# Mutating a nanobody against a Gordonia DUF4333 protein

Target, a DUF4333 domain-containing protein from Gordonia: MRARIAGGIAAAAVVFAGLTGCSVEASVGGKSVSKSELETKAKAALQPQVNVTFDEFRCQGGLELKTGKTQQCAIQFNNQWQIVNVTATDDDGKFNVKTVPGIVPQPEWAK

Starting nanobody, numbered sequentially along the chain: QVQLQESGGGLVQPGGSLRLSCAASGTTSMGLLVGWYRQAPGKERELVASIDLFGSTNYAESVEGRFTISRDNVKNTLYLQMNSLKPEDTAMYYCRDENYKSWGQGTQVTVSS

Structure prediction before any mutation:
């Protein structure tokens, strides 16, 4: 256990270690995908996993389509934000879209 | 406007089980993170379990392995399955959507010989 927010144990450390987020595969063409195309494709891959509509789906940037390259995105739903990690899984345009369990404050890059 | 109503409480013997329900009404879905809280007489309200939109859960240590939280986003309903109940689980149980300040009336769970 590490450094803590003053006041409350539960409020400062939402750690879902050992919990599995939602993970789906998606694909695009080309050598890279722009921020806006990634937002569209990653959202489209995750949206069917739930029967509600996300209010926002934002990514920090685009993604190089080379195995192991990553990009951070986030879902906003009902005034709460959840991180979504995107990882290129091959060099041919496949990528994995995986939610990170828990909620976070709105990312600065999503403002 | 979201309104939350708890049900399913009652009197049960130690080792017994109960299933609590929390219905959200109005025109909105439950939030991304929702949960169950409880308050025993003379104690502070504490988180029992929470679940996010994708089904990822978090439990208080005292209930882990015995309680299971779940949600149905179509029905806007939150559930708490409580197994192996102990006298120390006796409390008023509340559901809460973390975006909203209001508490409902709760549902009483009493575990007694």
């Amino acid at each position: 256990m590490r450094a803590r927010i003053a006041g409350g144990i539960a409020a400062a450390a939402v750690v879902f270690a050992g919990l599995t987020g939602c993970s789906v595969e998606a694909s695009v063409g080309g050598k890279s995908v722009s921020k806006s195309e990634l937002e569209t494709k990653a959202k489209a891959a995750l949206q069917p996993q739930v029967n509600v509509t996300f209010d926002e789906f934002r990514c920090q940037g685009g993604l190089e389509l080379k195995t192991g390259k990553t990009q951070q995105c986030a879902i906003q739903f009902n005034n709460q934000w959840q991180i979504v990690n995107v990882t290129a899984t091959d060099d041919d345009g496949k990528f994995n879209v995986k939610t990170v369990p828990g909620i976070v404050p709105q990312p600065e890059w999503a403002k | 406007q979201v309104q939350l109503q708890e049900s399913g409480g009652g009197l049960v013997q130690p080792g017994g089980s109960l299933r609590l329900s929390c219905a959200a009404s109005g025109t909105t879905s439950m939030g991304l993170l929702v949960g169950w809280y409880r308050q025993a007489p003379g104690k502070e309200r504490e988180l029992v379990a929470s679940i996010d939109l994708f089904g990822s859960t978090n439990y208080a240590e005292s209930v882990e392995g015995r309680f299971t939280i779940s949600r149905d986003n179509v029905k806007n309903t939150l559930y708490l399955q409580m197994n192996s109940l102990k006298p120390e689980d006796t409390a008023m149980y509340y559901c809460r959507d973390e975006n909203y300040k209001s508490w409902g009336q709760g549902t009483q769970v009493t575990v007694s010989s």

All structures and binding outcomes here were predicted by computation, and none was measured.

## Mutant 1: M30→Q/L33→R

Introduced into the starting design, the first incumbent, M30→Q/L33→R produced a predicted loss in binding. In the binder's CDR1, M30 had grazed target F77 and N78, while L33 had rested against target I103 and made a backbone hydrogen bond to target Q80. The mutant could not be placed reliably and was dropped. A charge beside a hydrophobic isoleucine may have been costly, although either mutation could have been responsible.

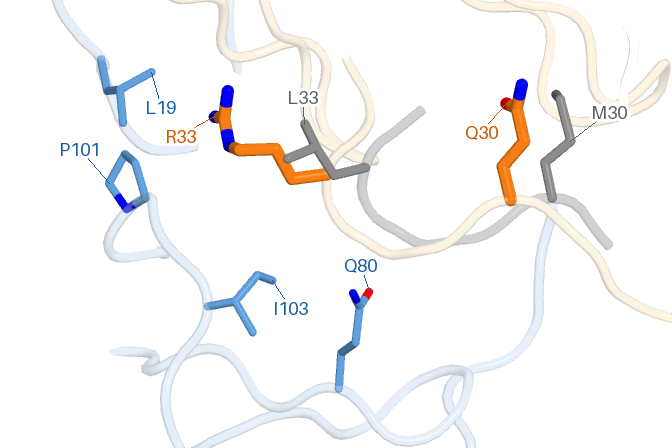
Binder L33→R and M30→Q with target L19, Q80, P101 and I103, showing old side chains in gray, new ones in orange and target residues in blue. Only one of the repeated predictions is pictured each time, with dashes for its possible hydrogen bonds; the text goes by what most predictions agree on, which may be fewer bonds.

## Mutant 2: G55→N/S56→N

Engineered into the incumbent, G55→N/S56→N roughly preserved modelled binding. In CDR2, position 55 made no lasting contact as either residue. Binder S56 had hydrogen-bonded to the backbone of target T20, whereas N56 lay against target L19 and G21, and binder L33 gained contact with target F16. The new packing may have offset the lost bond. The starting design stayed.

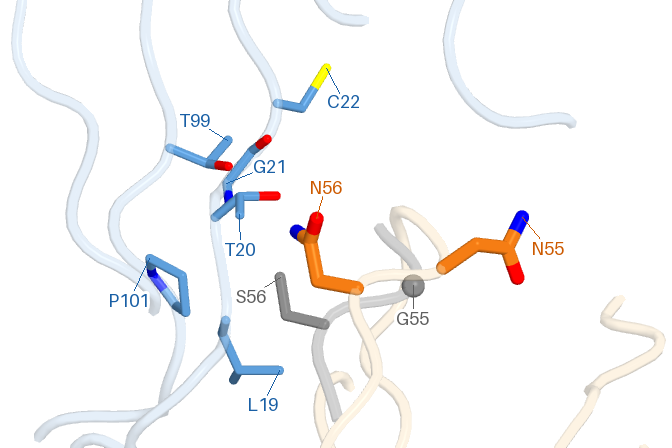
Binder S56→N and G55→N with target L19, T20, G21 and P101.

## Mutant 3: M30→L/N58→M

Owing to M30→L/N58→M, the predicted complex strengthened. The pose shifted, and in CDR1 the faint contacts of M30 gave way to a backbone hydrogen bond from L30 to target N78. In CDR2, N58 had lacked a steady partner, whereas the longer, less polar methionine just reached target R4, G18 and L19. A backbone bond needs no particular side chain, so the gain may have come from better seating of the loops. Both mutations were carried forward.

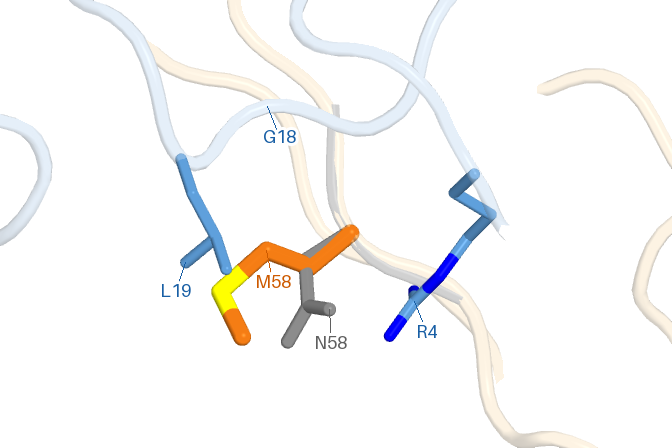
Binder N58→M with target R4, G18 and L19, the earlier binder superimposed on the mutant's pose.

## Mutant 4: G31→Y/F54→T

The model suggested that G31→Y/F54→T left affinity far lower than before. Binder F54, in CDR2, had nestled among target C22, Q49, V50, F54, I75 and T99, and binder G31, in CDR1, had skimmed target F77, N78 and Q80. No dependable pose emerged, and the pair was discarded. Threonine was plausibly too small and polar for that largely hydrophobic pocket, but tyrosine could also have crowded CDR1.

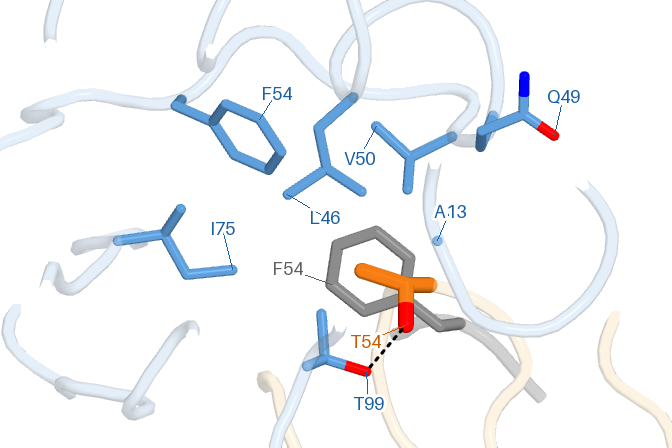
Binder F54→T with target L46, Q49, V50, F54, I75 and T99.

## Mutant 5: S56→N/E98→L

Introduced into the incumbent, S56→N/E98→L produced a loss in computed binding and was not kept. CDR2 position 56 traded its hydrogen bond to the target T20 backbone for contact with target G21 and P101. In CDR3, E98 had brushed target Q80 and I103, but leucine found no regular partner. Binder L30 also lost its bond to target N78. Since S56→N had been tolerated in mutant 2, the difference may have lain in its companion mutation or the altered background.

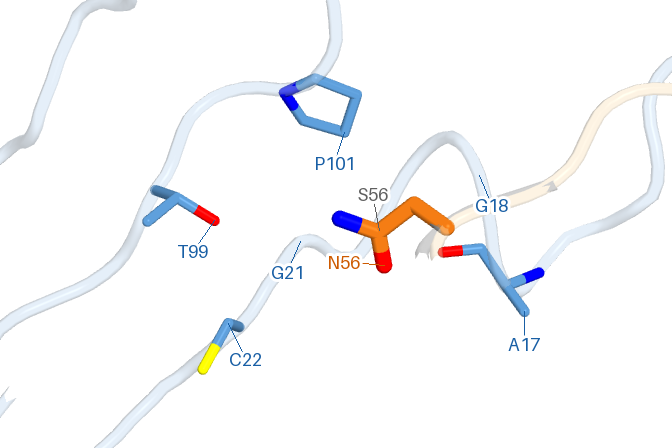
Binder S56→N with target G21, C22, T99 and P101, the earlier binder superimposed on the mutant's pose.

## Mutant 6: G31→H/G55→K

Engineered into the incumbent, G31→H/G55→K greatly loosened predicted binding. CDR1 G31 had sat lightly against target F77, N78 and Q80, while CDR2 G55 had no consistent contact. The mutant's placement was too uncertain to interpret, and both glycines stayed. Position 55 had already accepted asparagine, which hinted at crowding by H31, though harm from lysine's charge could not be excluded.

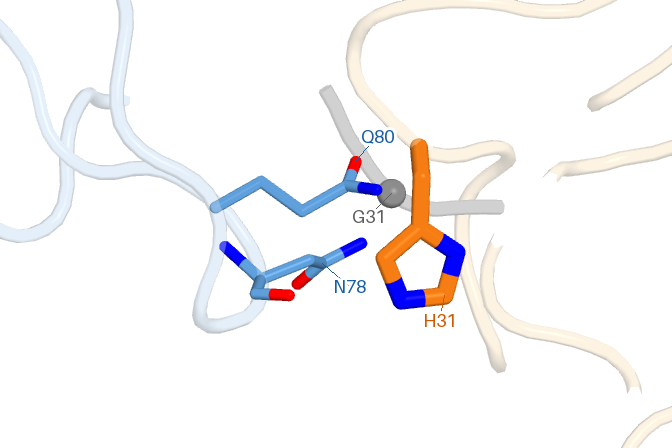
Binder G31→H with target N78 and Q80.

## Mutant 7: S50→G

Owing to S50→G, the modelled complex strengthened. This CDR2 serine had made no steady contact, and glycine only grazed target F16 and L19, but the pose moved. Binder L33 now met target V14 and F16, and framework L47 also reached target F16. In exchange, binder L32 left target Q82, and binder L33 lost target I103 and its backbone bond to target Q80.

As the sole mutation, S50→G earned the credit and joined the incumbent. Removing a small polar side chain probably let the target's hydrophobic loop settle closer.

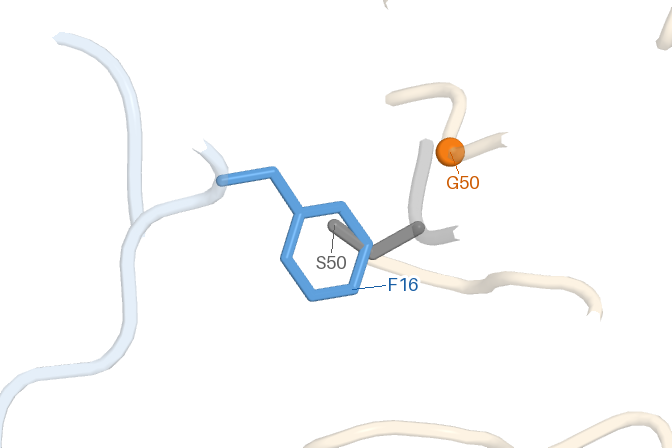
Binder S50→G with target F16.

## Mutant 8: L32→F

The model suggested that L32→F left affinity about where it was. In CDR1, L32 had lain against target F77, Q80, W81 and I103, with a backbone hydrogen bond to target Q80. Phenylalanine kept all of these and extended to target I75 and Q82. The site evidently had room for a ring, but the wider contact brought no clear benefit, and leucine stayed.

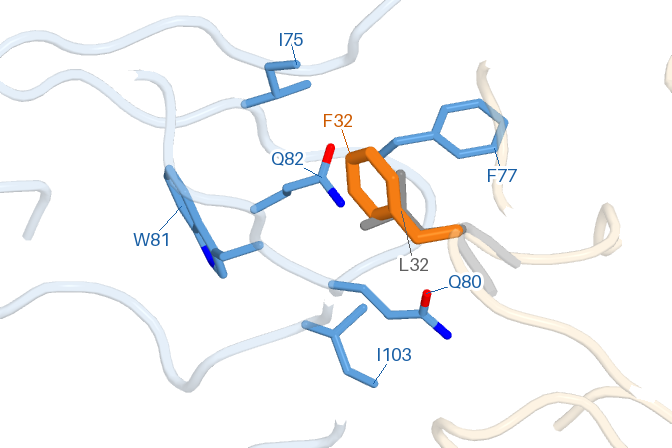
Binder L32→F with target I75, F77, Q80, W81, Q82 and I103.

## Mutant 9: G31→E/L32→Y

Introduced into the incumbent, G31→E/L32→Y produced a large predicted loss in binding. Binder G31 had bordered target N78 and Q80, and binder L32 had occupied the patch around target F77 and W81. The mutant adopted no trustworthy pose and was set aside. Because phenylalanine had fitted at position 32, a ring alone was an unlikely cause. The tyrosine hydroxyl, or glutamate's bulk and charge, seemed more plausible.

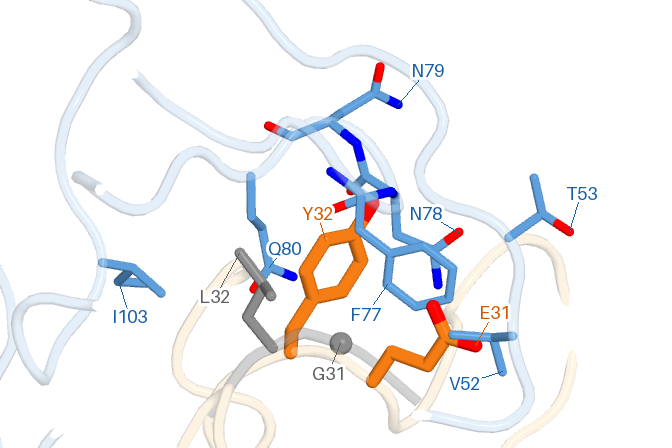
Binder L32→Y and G31→E with target F77, N78, Q80 and I103, the mutant superimposed on the earlier pose.

## Mutant 10: S29→T/N99→H

Engineered into the incumbent, S29→T/N99→H tightened computed binding, and both mutations were retained. In CDR1, T29 kept serine's backbone hydrogen bond to target N78 and added contact with target F77, although binder L30 lost its own bond to N78. In CDR3, H99 leaned on target Q80 as asparagine had. The extra CDR1 contact or histidine's broader face may have helped, but the pairing left their shares unresolved.

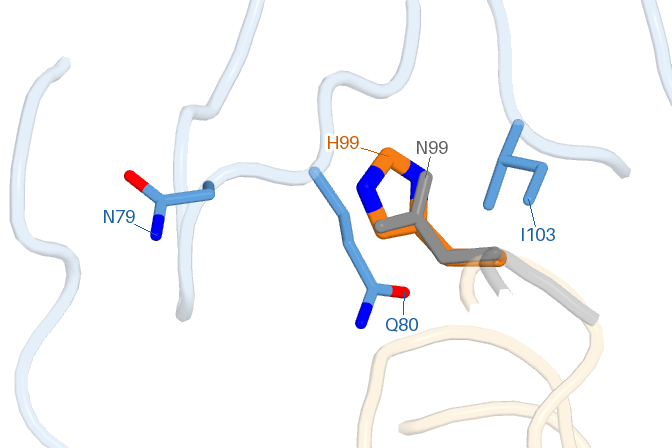
Binder N99→H with target N79, Q80 and I103.

## Mutant 11: T29→G/L32→F

Owing to T29→G/L32→F, the predicted complex strengthened, and this mutant became the incumbent. Binder G29 gave up threonine's hydrogen bond and its contact with target F77, merely skimming target N78. Binder F32 kept the backbone bond to target Q80, gained target I75 and Q82, and left target I103.

Elsewhere, binder T28 met target N78, binder L30 regained its bond to that residue, and binder L33 reached target V15, while binder L53 lost target V50. Since L32→F alone had been neutral in an earlier background, glycine's flexibility may have let CDR1 settle around the ring.

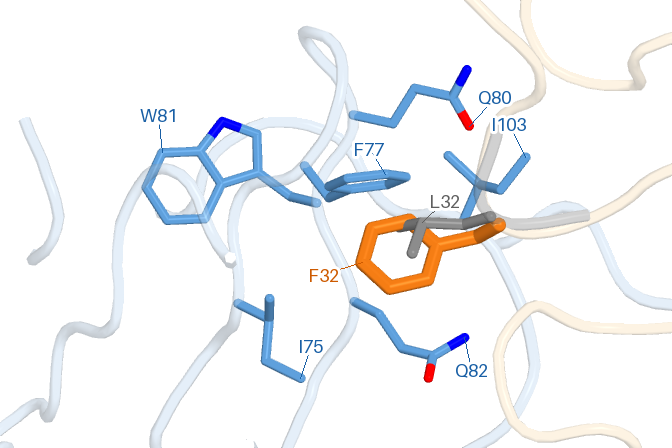
Binder L32→F with target I75, F77, Q80, W81, Q82 and I103.

## Mutant 12: L30→M/G31→L

The model suggested that L30→M/G31→L left affinity much lower than before. Binder position 30 exchanged its backbone bond to target N78 for contact with target V52 and F77, and position 31 lost its light touch on target N78 and Q80. Binder F32 left target I75 and W81, and binder L33 left target I103.

New contacts from binder F32 and H99 to target I103, and a hydrogen bond from framework N73 to target N51, did not rescue the mutant, which was dropped. Methionine had been present in the starting design, so distortion of CDR1 by L31 seemed the likelier cause.

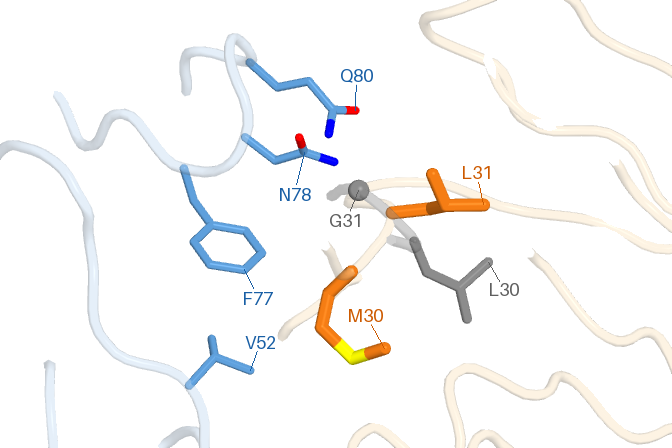
Binder L30→M and G31→L with target V52, F77, N78 and Q80.

## Mutant 13: L33→F/F54→Q

Introduced into the incumbent, L33→F/F54→Q produced a steep loss in expected binding. Binder L33 had bridged target V14, V15, F16 and I103, and binder F54 had filled the pocket around target V50 and I75. No credible arrangement was found, and neither mutation was kept. As in mutant 4, a polar replacement for the CDR2 ring was suspect, but added bulk at position 33 could have contributed.

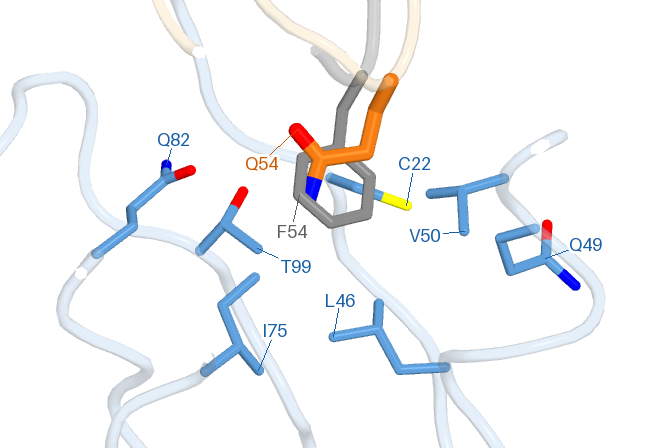
Binder F54→Q with target C22, Q49, V50, I75 and T99.

## Mutant 14: L33→W/D52→G

Engineered into the incumbent, L33→W/D52→G sharply loosened modelled binding and was discarded. Binder W33 retained target F16 and I103 but exchanged target V14 and V15 for L19, P101 and G102. In CDR2, glycine lost aspartate's slight contacts with target L19, T20 and P101, and framework N73 parted from target V52. The large indole may have displaced the target's loop, or aspartate may have helped to shape CDR2.

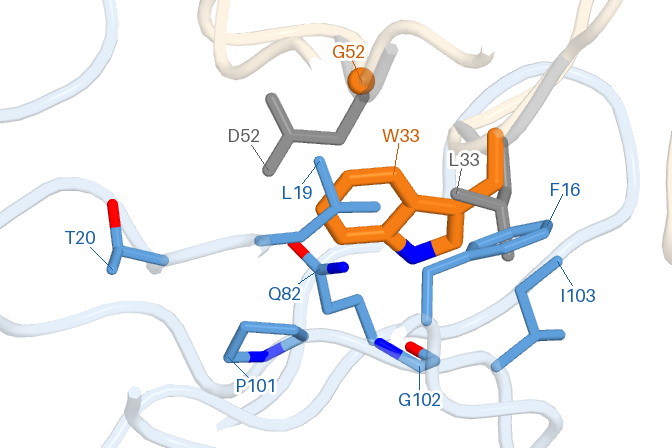
Binder L33→W and D52→G with target F16, L19, T20, P101, G102 and I103.

## Mutant 15: G50→A/D52→N

Owing to G50→A/D52→N, the computed complex weakened greatly, and the incumbent stood. In CDR2, A50 still brushed target L19 but no longer F16, while N52 replaced aspartate's faint contacts with a hydrogen bond to the target T20 backbone. Binder T28 and F32 gained target N79 and I103, respectively. Binder L33, however, lost target V14, V15 and I103 while gaining L19. Even a methyl group may have blocked the space opened by S50→G, although losing the charge at position 52 was another explanation.

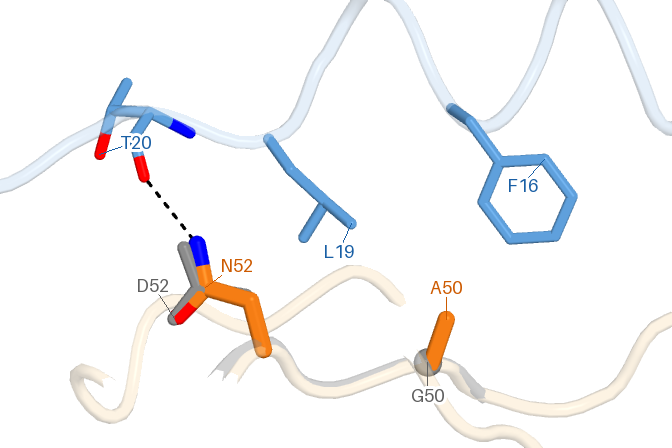
Binder D52→N and G50→A with target F16, L19 and T20, the earlier binder superimposed on the mutant's pose.

## Mutant 16: F32→L/H99→N

The model suggested that F32→L/H99→N left affinity lower than before. Binder L32 exchanged target I75 and Q82 for I103, while position 99 remained against target Q80. Binder L33 lost target V15, though binder L53 and E98 gained target V50 and V14, respectively. At least one of the two rings apparently mattered in this background, and both were kept.

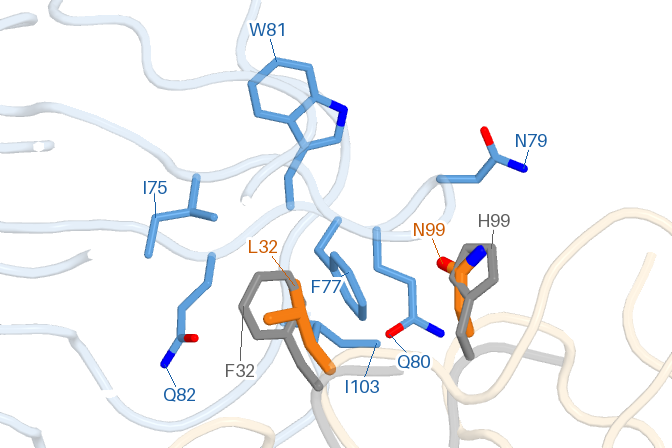
Binder F32→L and H99→N with target I75, F77, Q80, W81, Q82 and I103.

## Mutant 17: V34→F/H99→Q

Introduced into the incumbent, V34→F/H99→Q produced a predicted loss in binding and was not adopted. CDR1 position 34 only grazed target F16 as either residue. Binder Q99 kept histidine's contact with target Q80, reached target I103, and hydrogen-bonded to target Q80 and the N79 backbone. These richer contacts did not explain the loss, which might have reflected strain from phenylalanine within the nanobody.

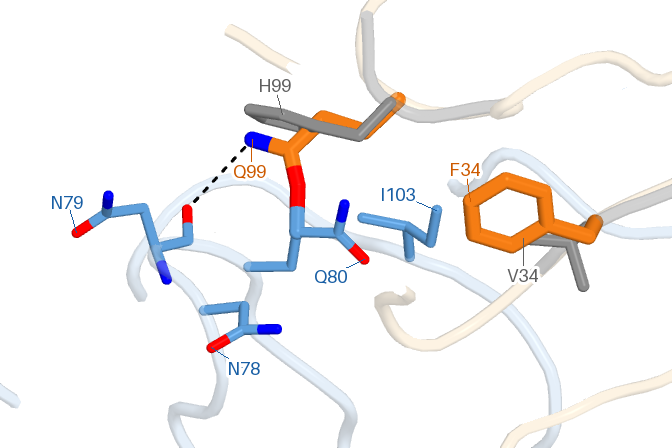
Binder H99→Q and V34→F with target N78, N79, Q80 and I103.

## The resulting design: S29→G/M30→L/L32→F/S50→G/N58→M/N99→H

Mutant 11 was the best design overall, with a confidently modelled interface and far better predicted binding than the start.

Its sequence: QVQLQESGGGLVQPGGSLRLSCAASGTTGLGFLVGWYRQAPGKERELVAGIDLFGSTMYAESVEGRFTISRDNVKNTLYLQMNSLKPEDTAMYYCRDEHYKSWGQGTQVTVSS

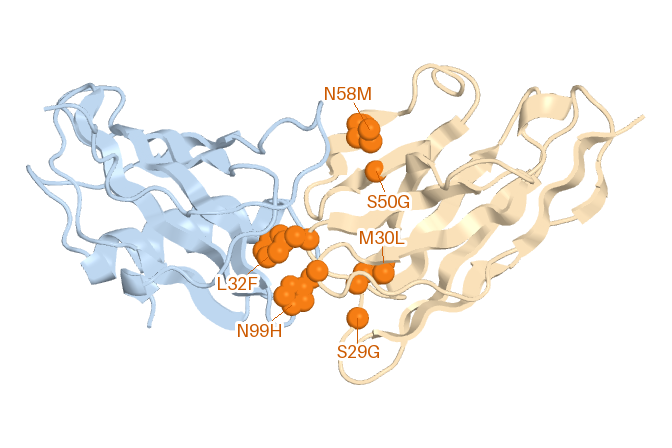
The whole final complex, with the target in pale blue, the binder in pale orange and side chains that differ from the start as orange spheres.

## What the predictions favored

The predictions favored hydrophobic anchors bordered by hydrogen bonds. Binder F54 occupied the pocket around target V50, F54 and I75, binder F32 lay along target I75, F77 and W81, and binder L53 met target V52 and F77. Binder L33, L47 and M58 gathered around target F16, where glycine at binder position 50 appeared to leave room. Binder L30 and F32 made backbone bonds to target N78 and Q80, respectively. Binder S56 bonded to target T20, and binder D97 to target Q80, against which binder H99 also rested.

The favored designs kept glycine at binder positions 31 and 50, leucine at 33, aspartate at 52 and phenylalanine at 54. Bulk at 31, larger or charged residues at 33, loss of the acid at 52 and polar residues at 54 all accompanied predicted losses, although always alongside another mutation. Added contacts alone were a poor guide, and the only predicted gain traced to a single mutation came from removing a side chain.